Client: My target is an HK97 gp10 family phage protein from Candidatus Bathyarchaeota: MDVAINVEAGFAFKLLKKLEGRIQEALKNPKLDREAIRILKQKTPVRTGRLRRSIRVIRKLGFIRQIGMLKYGWYLEKGVKPHMIFPKKAKALHFWTVTGEEVFTKRVKHPGIIPMRWISMGAREVRDRLHYMLKQLVTMGLRRDGLSLV

The starting minibinder has 71 residues: DEDEEYAKLMKKAKKKIKKSFNKLKKLIKEYLKNNDDDDDDDDDDLLIPIADELDELLVPLVEYAFIKFFQ

Computed backbone of the complex, before any changes:
């Protein structure tokens, strides 16, 4: 047995010990969160600055997270079929039109929302970008341990 | 509920990582056995299969890590 074989055995042993930890550390990195949010904000419908600002990580446990936003964003994604709106406890629905007219009615037709699929379009870009970033983060972490994988 | 769904997704991701790590461990152990021979090959020949398995492992982890976004 020569020195080169001993170095290779030590490398393989060290890789076995370090790999899972470095992958988990990379998955926790907030750069992944920020990039996912950045991409989603780019895909957000232009006239909803409030929606764009609401896109955030609302829940994170270890490396698992959930991105949240105003419910309106999901309605734009999936659409809403036309339907009727009725008063729940009041005798009538009460609102003002854009011209300031006061309206009382027992029902109103909601015209629905055509699906925009903006989250689905963003998800493909997020997947590719974050996969690339994760590879870089894991590779960098292993290199700090002296474990270079091409 | 949401906490239970979240925990289930975390378990699935951890299980899939463990399976891929077992494959990696098998590849590394095979490398250790083969290096008892007169072979002059360097570490790069073993590292390519390990790097490929790592890449395959990482692809689904992004999707599992961001719940309700890719589903």
């Amino acid at each position: 047995m020569d020195v080169a074989i001993n170095v290779e055995a030590g490398f393989a042993f060290k890789l076995l010990k370090k790999l899972e930890g470095r992958i988990q550390e990379a998955l926790k990195n907030p750069k992944l969160d920020r990039e996912a949010i950045r991409i989603l904000k780019q895909k957000t419908p232009v006239r909803t600055g409030r929606l764009r600002r609401s896109i955030r990580v609302i829940r994170k446990l270890g490396f698992i997270r959930q991105i949240g936003m105003l419910k309106y964003g999901w309605y734009l994604e999936k659409g809403v079929k036309p339907h009727m709106i009725f008063p729940k406890k009041a005798k009538a629905l009460h609102f003002w039109t854009v011209t300031g007219e006061e309206v009382f009615t027992k029902r109103v037709k909601h015209p629905g929302i055509i699906p925009m699929r903006w989250i689905s379009m963003g998800a493909r870009e997020v997947r590719d970008r974050l996969h690339y970033m994760l590879k870089q983060l894991v590779t960098m972490g292993l290199r700090r341990d002296g474990l270079s994988l091409v | 509920d949401e906490d239970e769904e979240y925990a289930k997704l975390m378990k699935k991701a951890k299980k899939k990582i463990k399976k891929s790590f077992n494959k990696l461990k098998k590849l590394i152990k095979e490398y250790l056995k083969n290096n008892d021979d007169d072979d002059d090959d360097d570490d790069d020949d073993l590292l390519i299969p390990i790097a490929d398995e790592l890449d395959e492992l990482l692809v689904p982890l992004v999707e599992y890590a961001f719940i309700k976004f890719f589903q």

Where does it sit?

Consultant: Its first helix lies along target L15, L16, L19 and I23, and its second meets target L130, L134 and K135. Its tail pairs with the backbone of target R65 and sets aromatic rings against nearby hydrophobic residues. All structures and binding changes here are computed, not measured in the lab.

Client: What's the likely effect of K14F+Y31W+D41F?

Consultant: A predicted loss in binding. Binder K14 only grazes target F63, while binder Y31 and D41 make no steady contact. The variant cannot be placed reliably, and those sparse contacts don't explain why.

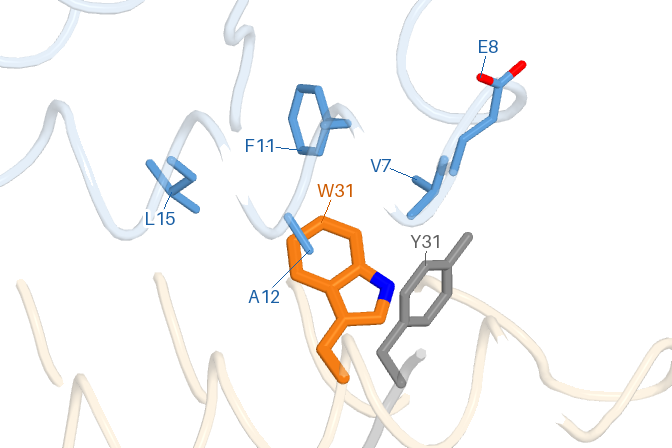
Y31W near target F11, A12 and L15, with the old side chain gray, the new one orange and target residues blue. Each close-up shows one of several predicted models, with close polar atoms joined by dashes; the text follows the consensus of the predictions, so the two can differ.

Client: Would A13S+N35A+L54K be a stronger or weaker candidate?

Consultant: Much weaker, by prediction. Of these positions, only binder L54 makes substantial contact, against target L19. A charge on that hydrophobic surface may be why no clear pose emerges, though L54K isn't isolated.

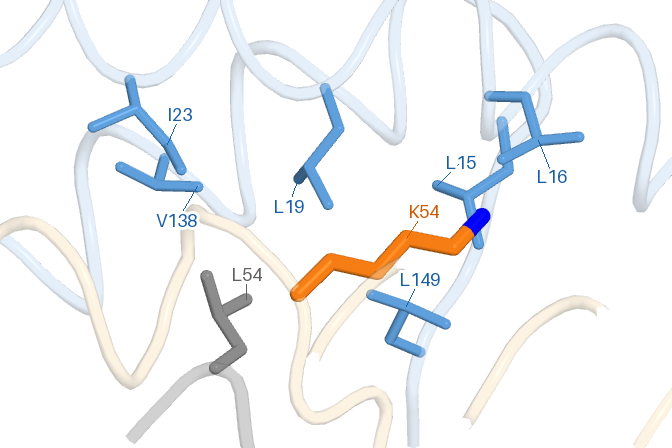
L54K laid onto the parent's pose, near target L19, I23 and L149.

Client: Up, down or flat: how does F69M affect binding?

Consultant: Up, in the prediction. In the binder's tail, methionine keeps target L40, A123 and V126 and trades target I119 for I67, although binder E2 loses its salt bridge to target R59. A flexible side chain may fit this pocket better. This becomes the parent sequence.

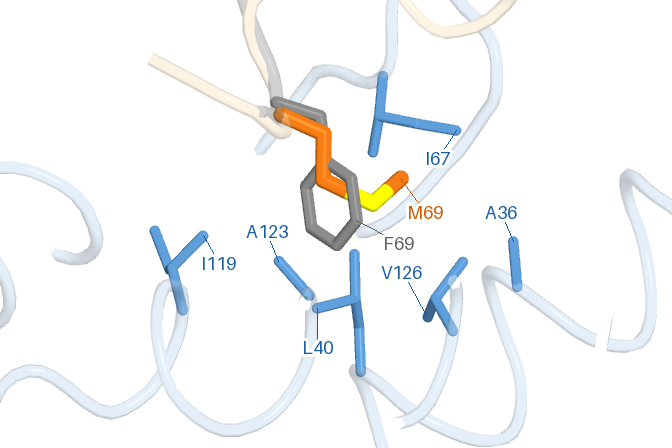
F69M among target L40, I67, I119, A123 and V126.

Client: Relative to that parent, would D3Y+L61W raise or lower binding?

Consultant: Lower it, as modelled. In the second helix, tryptophan extends leucine's contact with target L27 to E20, I23, Q24 and F63. But D3Y removes a salt bridge to target R59, the pose shifts, and binder I17 leaves target F63. A wider local footprint needn't help overall.

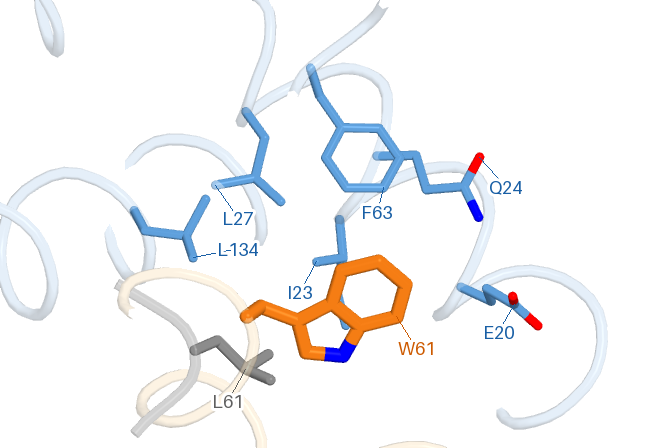
L61W beside target E20, I23, Q24, L27 and F63.

Client: What should I expect from A51E+L61F?

Consultant: A large predicted loss. Binder position 51 only brushes the target either way. Phenylalanine adds target I23 and F63, but the pose moves and binder F21 loses target I23 and Q24. A ring at binder position 61 may displace the first helix.

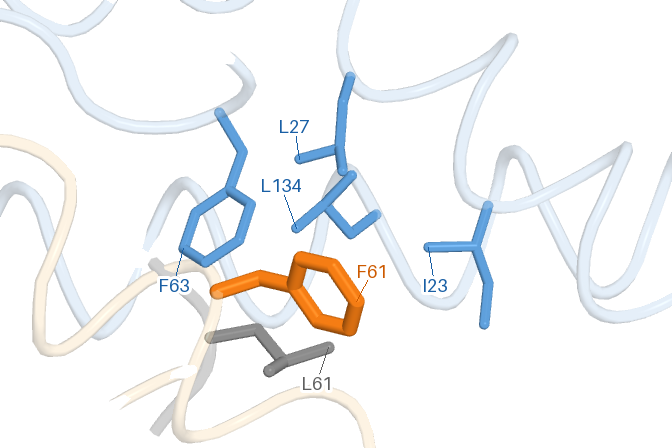
L61F beside target I23, L27 and F63.

Client: Is K14R+L58A+E63I stronger or weaker?

Consultant: Predicted to be far weaker, with no dependable pose. In the parent, binder K14 meets target I64, binder L58 rests against target I23, L134 and K135, and binder E63 forms a salt bridge with target R127. Alanine plausibly leaves a hydrophobic gap, but any of the substitutions could contribute.

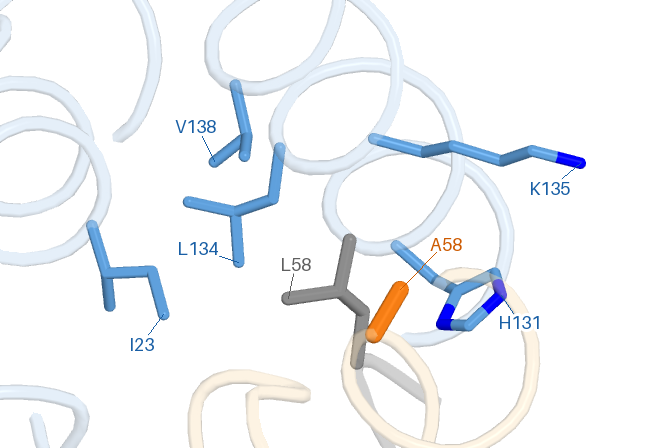
L58A facing target I23, L134 and K135.

Client: Up, down or flat for F21Y+L58E?

Consultant: Sharply down, computationally. Binder F21 and L58 both touch target I23 in the parent, from different helices. The variant has no settled placement, perhaps because a hydroxyl and a carboxylate are costly to bury there.

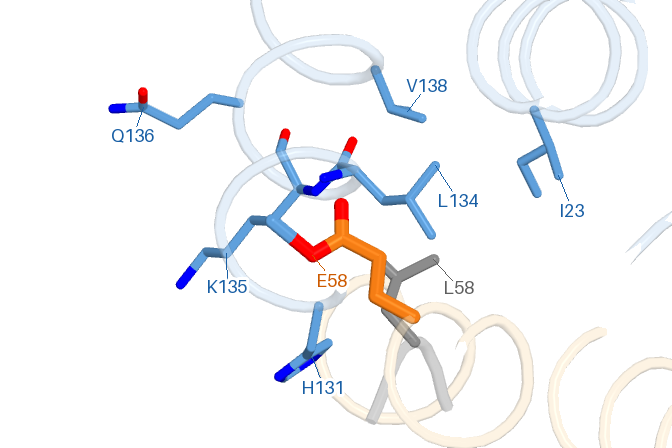
L58E near target I23, L134, K135 and V138.

Client: Would M69W raise or lower binding?

Consultant: It's expected to lower it greatly. Binder M69 nestles among target L40, I67, A123 and V126, and tryptophan yields no reliable pose. Since phenylalanine is accommodated and methionine does better, I infer a size limit.

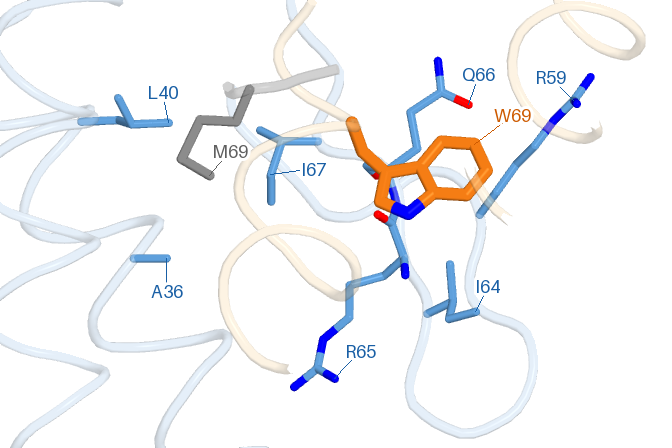
M69W laid onto the parent's pose, near target A36, L40 and I67.

Client: What's the likely effect of M10Q+I28K+N35Q?

Consultant: A large predicted loss, with the pose uncertain. Binder M10 normally covers target L61 and I64, and binder I28 covers target L15 and L16, while binder N35 hardly reaches target E8. Long polar side chains probably suit those hydrophobic patches poorly.

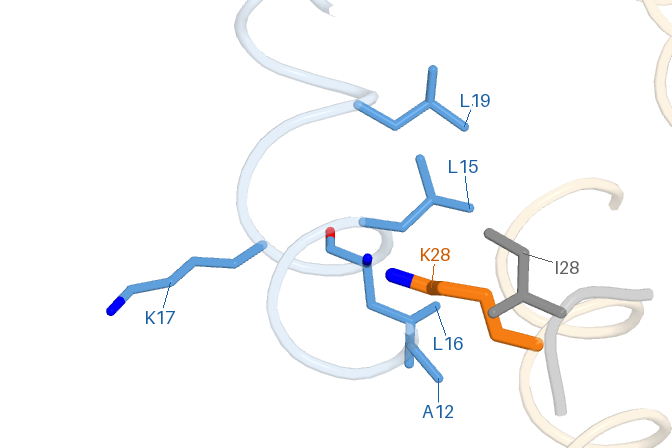
I28K laid onto the parent's pose, near target L15, L16 and L19.

Client: Would M10Y+F21K+F70M make a stronger or weaker candidate?

Consultant: Much weaker, the prediction suggests. Besides binder M10, this alters binder F21, against target E20, I23 and Q24, and binder F70, against target A123, V126 and R127. With separate patches changed and no trustworthy pose, the cause stays open.

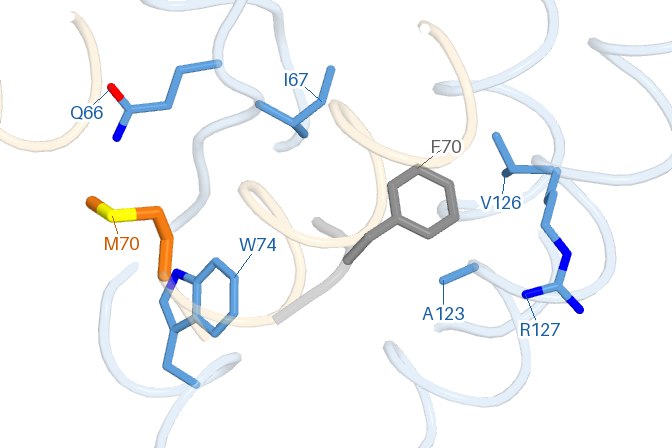
F70M laid onto the parent's pose, near target A123, V126 and R127.

Client: Does F66I send binding up or down, or leave it flat?

Consultant: Far down, as computed. Binder F66 lies among target L32, D33, A36, R65, I67 and L130. Isoleucine is also hydrophobic, yet this substitution alone leaves no convincing pose, so the ring's size and flat shape probably matter.

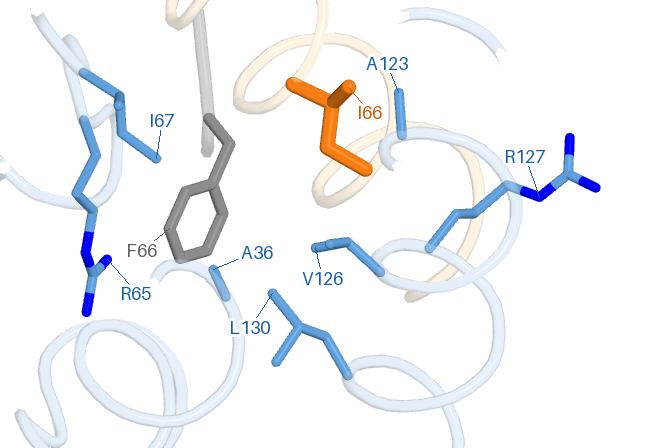
F66I near target A36, R65, I67 and L130.

Client: Against the parent sequence, would L47H+E63N raise or lower binding?

Consultant: Raise it, by prediction. Position 47, in the binder's strand, swaps target F11 for S148, while E63N gives up the salt bridge to target R127. The pose shifts, and binder L46 gains a backbone hydrogen bond to target G146. Better strand pairing may outweigh the losses, though neither substitution is isolated. Both enter the parent sequence.

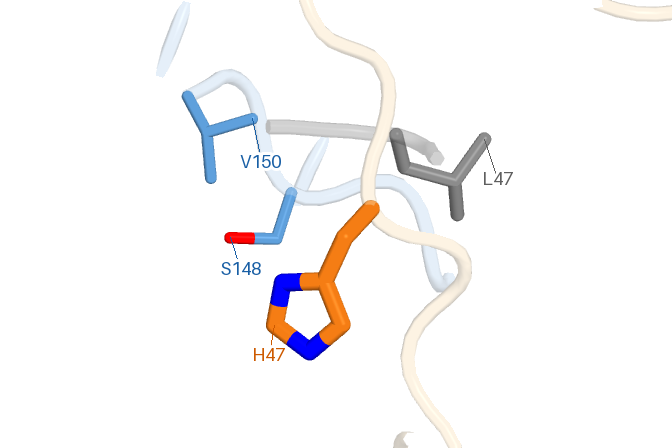
L47H near target S148 and V150, with the old binder laid onto the new pose.

Client: What is L46G+A65M likely to do?

Consultant: Reduce predicted binding. Glycine keeps the backbone bond to target S148 but loses the one to G146, along with leucine's contacts with target F11 and L147. Binder M65 reaches target L27, L32 and L130, which may not compensate for a looser strand.

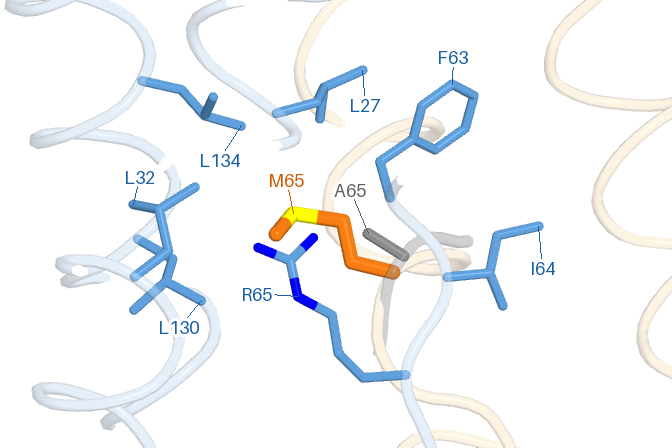
A65M among target L27, L32, R65 and L130.

Client: Stronger or weaker with K25R+I48D+A65M?

Consultant: Far weaker, as modelled, and without a clear pose. In the parent, binder K25 touches target L16 and binder A65 touches target F63. Binder I48 lies against target L15 and L147 while its backbone pairs with target S148 and V150. Aspartate there is a plausible culprit, being charged and a poor strand former.

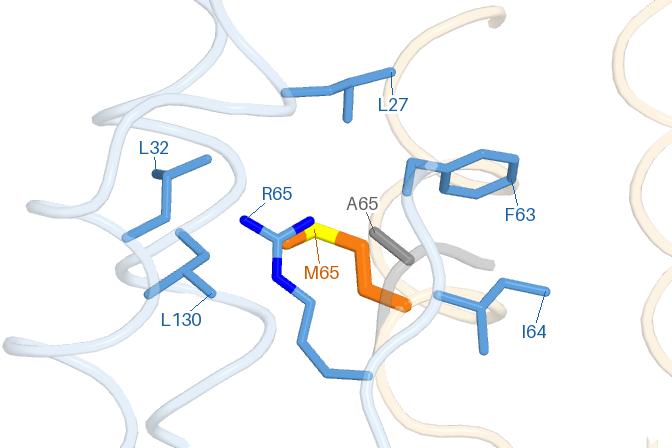
A65M near target L27, F63, R65 and L130.

Client: And L32V+I48A: up, down or flat?

Consultant: Down, in the prediction. Binder V32 loses target F11 and only skims A12, and binder A48 has no steady contact. Neighbouring binder L46 also loses target G146 and L147, suggesting that side-chain bulk helps hold the strand in place.

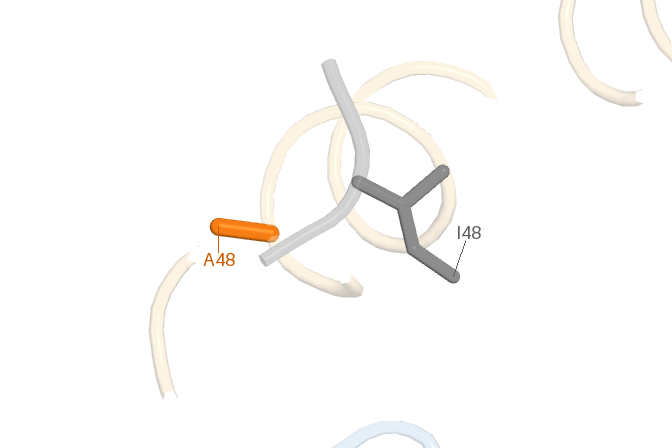
I48A, with the old binder laid onto the new pose and no target residue close enough to draw.

Client: Would L46P+L58A+F70M raise or lower binding?

Consultant: It's expected to lower it greatly, leaving the placement unresolved. Binder L46 pairs with target G146 and S148, and proline lacks the backbone NH for such pairing. The other substitutions trim side chains facing target L134 and V126, so the damage may be shared.

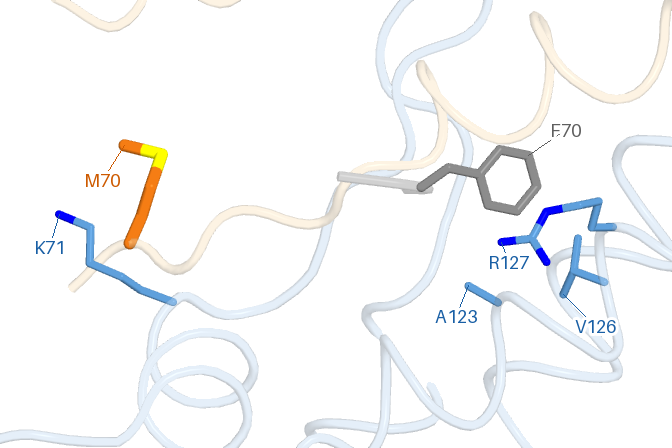
F70M laid onto the parent's pose, beside target K71, A123, V126 and R127.

Client: What's the likely effect of L58D+F66W?

Consultant: A large predicted loss, with no reliable pose. Aspartate puts charge where leucine meets target L134 and K135, and tryptophan may overfill the pocket lined by target A36, I67 and L130. Either could be responsible.

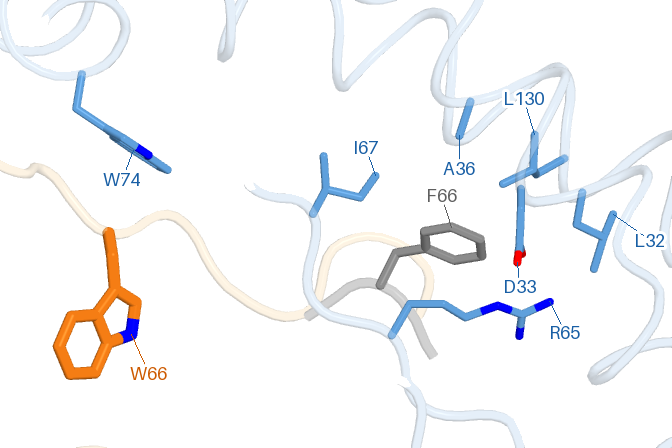
F66W among target L32, A36, I67 and L130.

Client: Would I28T+L46I+L58F be stronger or weaker?

Consultant: Stronger, by prediction. Binder F58 keeps target L134 and K135 and adds I23, H131 and V138. Binder T28 still meets target L15 and L16, and binder I46 retains the strand's backbone bonds. Fuller packing by the ring is a reasonable inference, but the substitutions come together, and all carry forward.

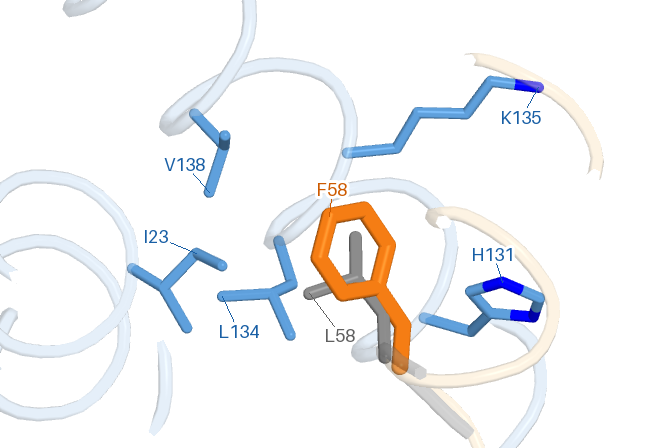
L58F among target I23, H131, L134, K135 and V138.

Client: Which design is best overall?

Consultant: The one carrying I28T+L46I+L47H+L58F+E63N+F69M, predicted to bind far better than the start: DEDEEYAKLMKKAKKKIKKSFNKLKKLTKEYLKNNDDDDDDDDDDIHIPIADELDELFVPLVNYAFIKMFQ

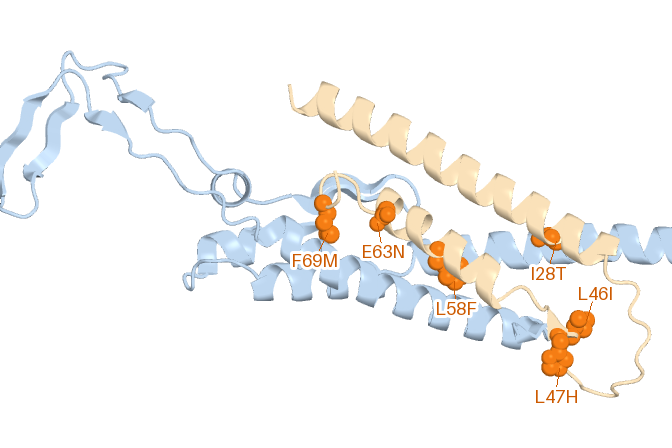
The final complex, with the target pale blue, the binder pale orange and side chains that differ from the start as orange spheres.

Client: So what does this target want from a binder?

Consultant: The predictions favor well-fitted hydrophobic side chains supported by backbone pairing. The clearest evidence is in the binder's tail: phenylalanine over isoleucine at 66, and methionine over either aromatic at 69.

The rest is inferred from contacts and combined substitutions. The predictions favor a large hydrophobe at binder 58, facing target I23, L134 and V138, and leucine or isoleucine at binder 46 with isoleucine at 48, pairing along target G146 to V150. Binder M10, F21 and L32 provide the first helix's hydrophobic contacts, and threonine is tolerated at 28. Salt bridges from binder D3 and D55 to target R59 and K135 are present in the best design, while the one to target R127 appears dispensable.

On the binder, they disfavor designs with charge at 21, 28, 48, 54 or 58, alanine at 48 or 58, glycine or proline at 46, aromatic rings at 61, and tryptophan at 66 or 69.